User: The target is the ribosomal silencing factor RsfS from Treponema.

Target sequence: MSANGAASAVAEALCDARAEDVCVFDVSARCGWADFAVVATVPGLLHGTHRLVCEQAARFGLREVHRKKRGLCEEQWRVLDFGSILVHLMSAQARAFYDLDRLWQDCLVAR

Starting nanobody: EVQLVESGGGLVQPGGSLRLSCAASGFTISDSFMSWVRQAPGKGLEWIGRILDDGEILYNPSLESLVTISRDNSKNTLYLQMNSLRAEDTATYYCARLVWNYGDPDDPGEVYWGQGTTVTVSS

In silico complex, binder last:
Amino acid sequence: MSANGAASAVAEALCDARAEDVCVFDVSARCGWADFAVVATVPGLLHGTHRLVCEQAARFGLREVHRKKRGLCEEQWRVLDFGSILVHLMSAQARAFYDLDRLWQDCLVAR
Amino acid sequence: EVQLVESGGGLVQPGGSLRLSCAASGFTISDSFMSWVRQAPGKGLEWIGRILDDGEILYNPSLESLVTISRDNSKNTLYLQMNSLRAEDTATYYCARLVWNYGDPDDPGEVYWGQGTTVTVSS
């Protein structure tokens, strides 16, 4: 089982759940512990989408190691850390503010 | 030492205009990702827009017709021009600097906030 397969499955599930602008970034060259970051825009509350991601990750044997809160409130941005993959669930406002798409533009994985 | 000091807030009538300033020290705003954010009483933070180091500006679509972000690099100062103000634009307005943490993808950005300047739109 590869982290790429888990990241792709989470990304597909997020698209199916109507998350917007779902992107997968290969961050392995920038970080020693994580291989992929999945970034998705979630319209509305993050709790249900958080649970969905945890369920999909579990199918690959991945469990959330800890939850981080961000400077904006947690209803705007959650980082779900599964070790080899990270999942950023963001409101449209948080995504534009932090602009991770620009930060990781050279890391984008084609779908 | 990094500092961001907002000014220009105050009482304005509906339909009025106001220009907010954010004087930056301890870093160069033209090398930074800068944003305006507001918080209405009893509400969460609302992002207004940003200007990147290359000068590219992006606005919150719901506010785009009302606001203009600019900067004066010689004064190291960020501006927010607001027009056609409404009562719902009453808020504390903050400028913010984002610094990316390139090697930390679970914590990719550090945010430095000013203390804010209050705008009250009241008839």

Every structure here is a computed model, and every binding outcome is a prediction rather than a measurement.

What does D106→Y in the binder's CDR3 do?

Reply: It is expected to enhance affinity. The aspartate forms a salt bridge with target K68 but sits near another negative charge, target D81. Tyrosine gives up that bridge, keeps the contacts with target W33 and L86, and adds packing against R67, V79 and D81. Broader packing and less repulsion probably outweigh the losses, which include binder L45's contact with target L72. This variant becomes the reference.

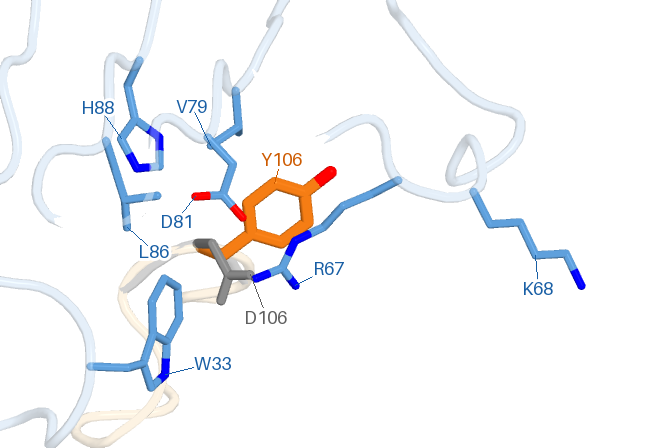
D106→Y, with the old side chain in gray, the new one in orange, and target residues including W33, K68, V79 and D81 in blue. These views use one predicted model apiece and draw its polar contacts as dashes; a bond that most other predictions lack is treated as absent in the text.

User: What about G103→D in the same loop?

Reply: Predicted affinity is about the same. Glycine and aspartate both only graze target R30 and C31, so the added charge finds no steady partner. The reference keeps glycine.

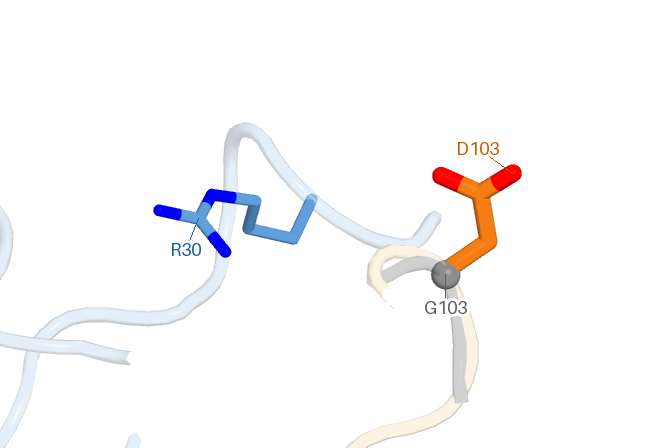
G103→D beside target R30.

User: And W100→E, also in CDR3?

Reply: That is expected to hurt badly. The tryptophan hydrogen-bonds to the backbone of target Y98 and lies against D99, R102 and L103. Glutamate cannot be placed reliably in the model, so its contacts are unknown, but losing the large ring is a likely cause. W100 stays.

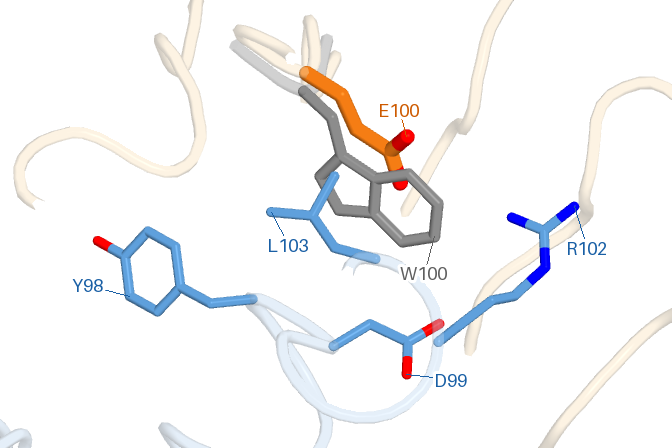
W100→E with target Y98, D99, R102 and L103.

User: How does L58→Y in CDR2 fare?

Reply: This variant is expected to be a stronger binder. Leucine has no consistent contact with the target, whereas tyrosine rests against target R102 and hydrogen-bonds to it, which may explain the gain. Elsewhere, binder R50 gains a hydrogen bond to the backbone of target F97, while binder E56 loses its salt bridge to R102. The reference now carries Y58 and Y106.

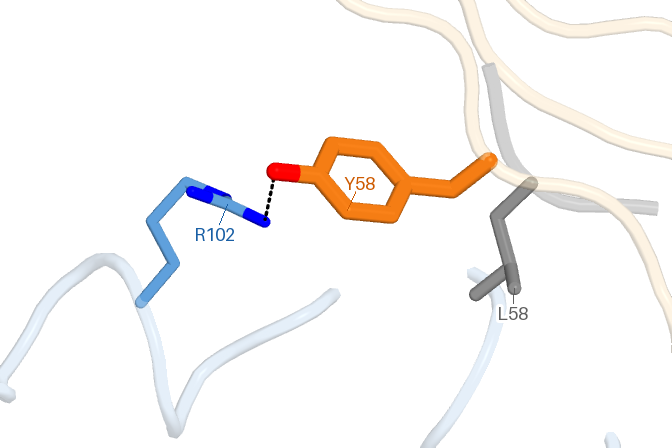
L58→Y beside target R102.

User: What happens with D107→W in CDR3?

Reply: The swap is expected to reduce affinity. Aspartate forms a salt bridge with target R70, while tryptophan only leans against that arginine. The charge pair seems to be worth more than the packing, and D107 is retained.

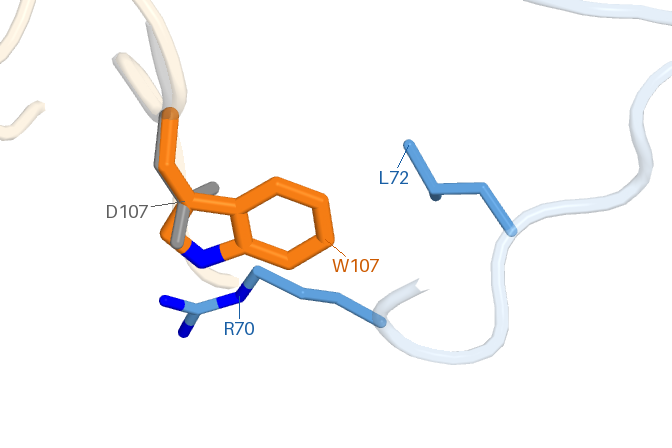
D107→W with target R70 and L72.

User: What about L98→N, near the start of CDR3?

Reply: A much weaker binder is expected. Leucine sits against target Y98, while asparagine contacts the neighboring F97 instead. A polar amide is probably a poor substitute for a hydrophobic side chain beside these aromatic rings. The reference keeps leucine.

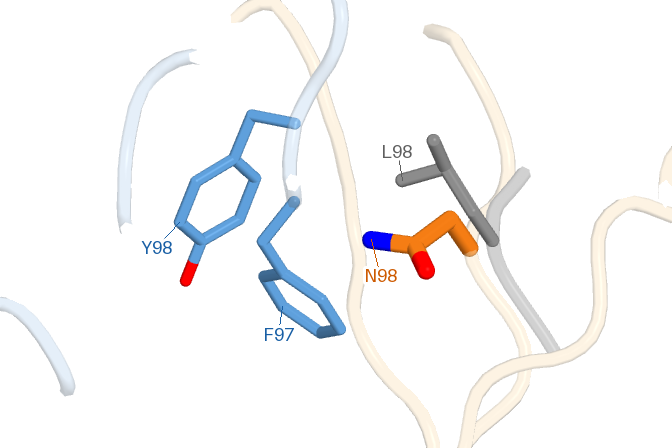
L98→N with target F97 and Y98.

User: And L98→D?

Reply: It is expected to reduce affinity sharply. The model gives no trustworthy placement for the aspartate. Plausibly, trading leucine's contact with target Y98 for a charge that must shed water is costly. The swap is dropped.

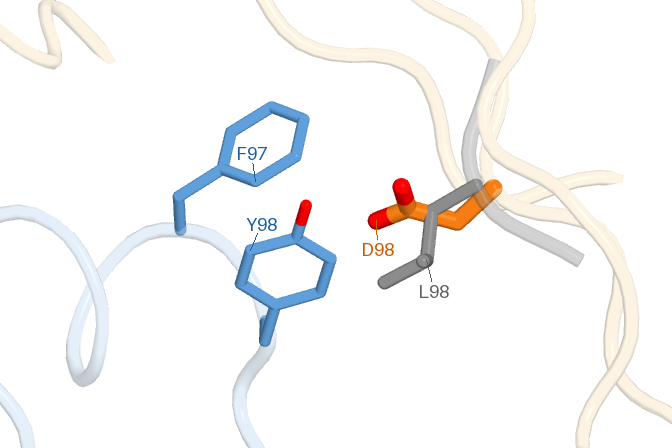
L98→D, laid onto the reference's pose, with target F97 and Y98.

User: What does L98→E do?

Reply: This too is expected to hurt greatly, and the new contacts are uncertain. An amide and both acids all fare poorly, which suggests that the position needs hydrophobic character. L98 remains.

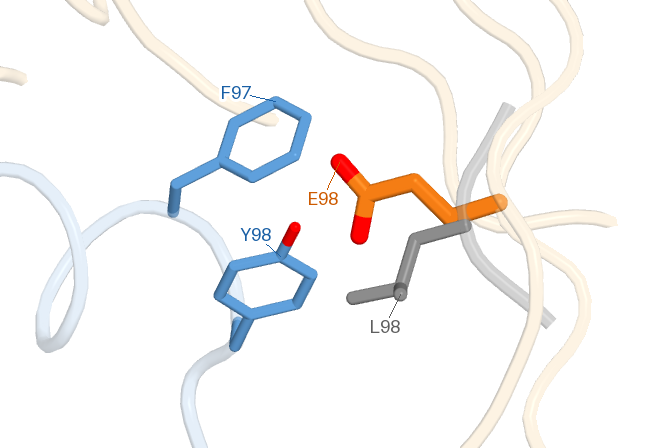
L98→E with target F97 and Y98.

User: How about D104→E in CDR3?

Reply: The variant is expected to be a far weaker binder. Aspartate only brushes target W33, and glutamate, one carbon longer, makes no lasting contact with the target. These contacts do not explain so large a loss. The reference keeps D104.

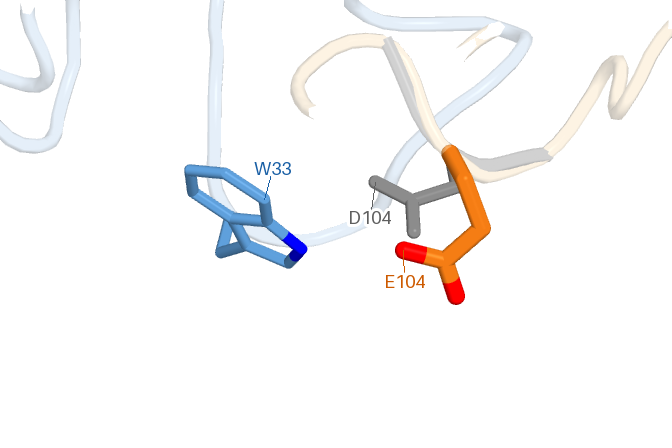
D104→E beside target W33.

User: Back at binder position 106, what about Y106→E?

Reply: A large drop in affinity is expected. Glutamate still touches target W33, D81 and L86, but loses tyrosine's contacts with R67 and V79. It also puts a negative charge back beside D81, so repulsion probably compounds the reduced packing. Tyrosine stays.

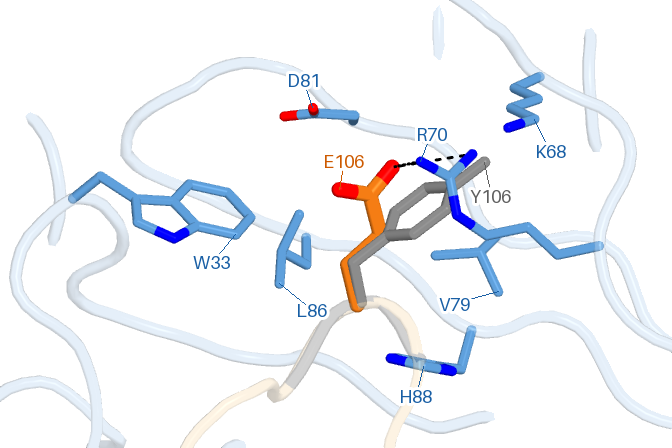
Y106→E among target residues including W33, V79, D81 and L86.

User: What is the outcome of W100→T?

Reply: It is expected to weaken binding severely. Threonine's placement is unresolved, but it is much smaller than the ring that spans target D99, R102 and L103. Since a neutral replacement suffers as well as a charged one, losing tryptophan itself seems to be the problem. W100 is kept.

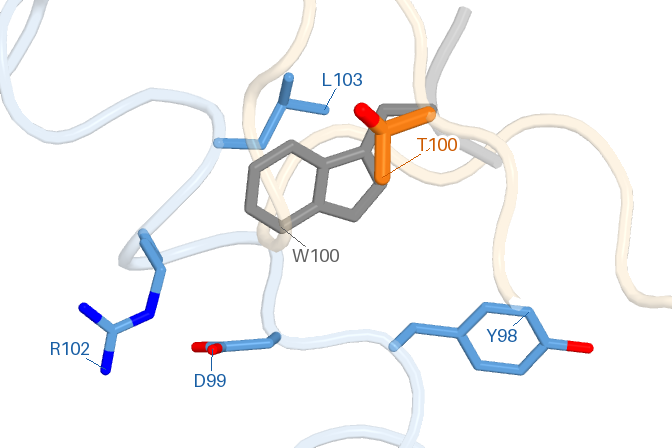
W100→T, laid onto the reference's pose, with target Y98, D99, R102 and L103.

User: And L52→Y in CDR2?

Reply: This swap is expected to help. Tyrosine preserves leucine's packing against target R102 and adds a hydrogen bond to target D99. The surroundings shift too: binder D54 and E56 regain salt bridges with R102, while binder Y58 loses its hydrogen bond and packing there. The benefit may come from this whole rearranged network. Y52 joins the reference.

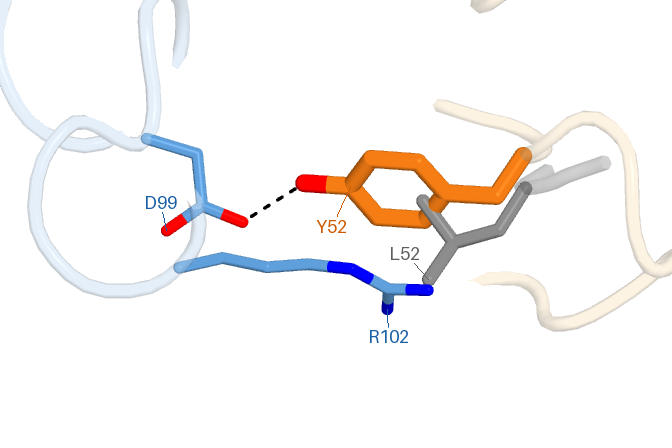
L52→Y with target D99 and R102.

User: What about Y106→P?

Reply: That variant is expected to bind far more weakly. No dependable arrangement emerges for the proline. It lacks the aromatic ring that lies against target W33, V79 and L86, and its constrained backbone may also distort the loop. The reference is unchanged.

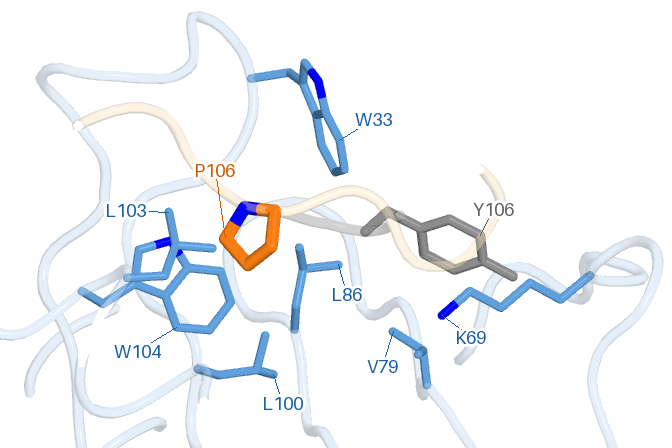
Y106→P, laid onto the reference's pose, with target residues including W33, V79 and L86.

User: How does P108→W in CDR3 do?

Reply: It is expected to hurt a great deal. Proline nestles among target W77, H88, L100 and W104. Tryptophan's position is uncertain, but it may be too bulky for that space or may alter the loop's shape. P108 stays.

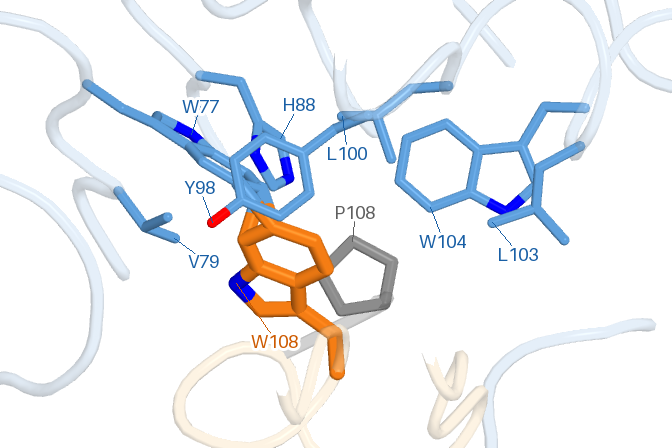
P108→W among target residues including W77, H88, L100 and W104.

User: What does Y58→H in CDR2 do?

Reply: It is expected to make little difference. With Y52 in the binder, Y58 only skims target R102, and histidine does the same, so there seems to be little to lose. The reference retains Y58.

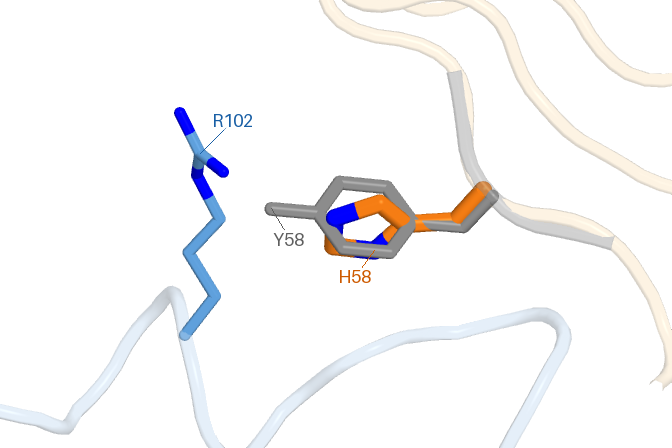
Y58→H beside target R102.

User: And P108→A?

Reply: Affinity is expected to fall steeply. Alanine keeps the contact with target W104 but loses those with W77, H88 and L100. With both a larger and a smaller residue faring poorly, proline's particular fit or rigidity probably matters. The swap is not kept.

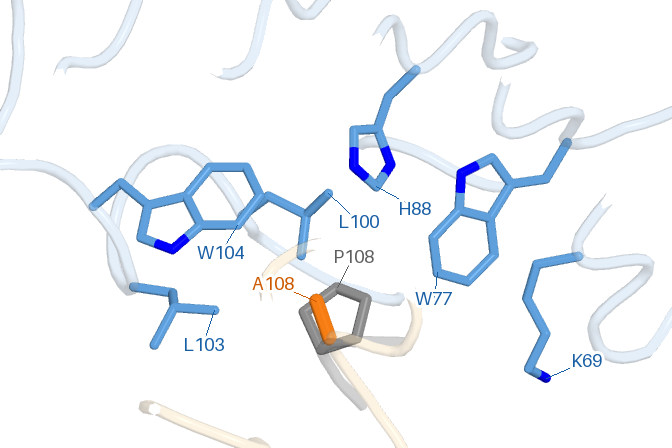
P108→A among target residues including W77, H88, L100 and W104.

User: Which design comes out best overall?

Reply: The variant carrying L52→Y/L58→Y/D106→Y. It is expected to be a much stronger binder than the starting nanobody, and its interface is modeled with confidence.

Its sequence: EVQLVESGGGLVQPGGSLRLSCAASGFTISDSFMSWVRQAPGKGLEWIGRIYDDGEIYYNPSLESLVTISRDNSKNTLYLQMNSLRAEDTATYYCARLVWNYGDPYDPGEVYWGQGTTVTVSS

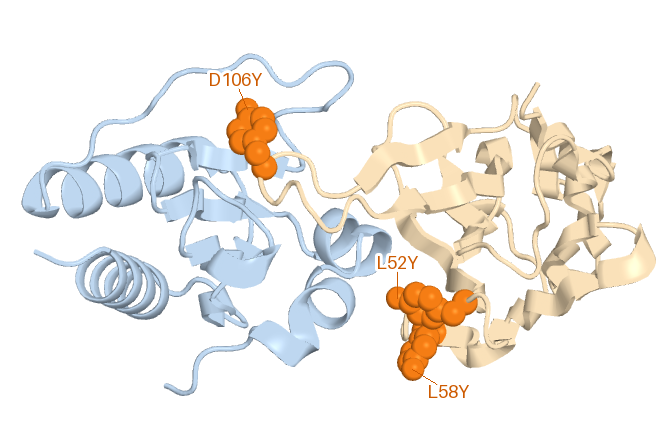
The whole final complex, with the target in pale blue, the binder in pale orange and the side chains that differ from the start as orange spheres.

User: What does this target want from a binder?

Reply: The predictions favor a CDR3 that fits hydrophobic and aromatic side chains closely to the target. Binder L98 meets target Y98, binder W100 covers target D99, R102 and L103, and binder P108 sits among target W77, H88, L100 and W104. Every replacement tried at these positions is expected to hurt greatly. At binder position 106, tyrosine is favored, probably because it packs broadly without repelling target D81.

In CDR2, the predictions favor hydrogen bonds and complementary charges: binder R50 and Y52 engage target D99, while binder D54 and E56 pair with target R102. Tyrosine is favored over leucine at binder position 58 when first introduced, though histidine serves about as well once Y52 is present.

The modeled interface also includes binder S35, V37, W47, A96, V111 and W113 around target F97, and binder P105 against target V27, C31, L86 and W104. No variant tests these positions.

The predictions argue against polar or acidic residues at binder position 98, smaller polar ones at 100, acids or proline at 106, and either tryptophan or alanine at 108. They also favor aspartate over tryptophan at 107 and over glutamate at 104, where even a conservative swap with little target contact is expected to be costly.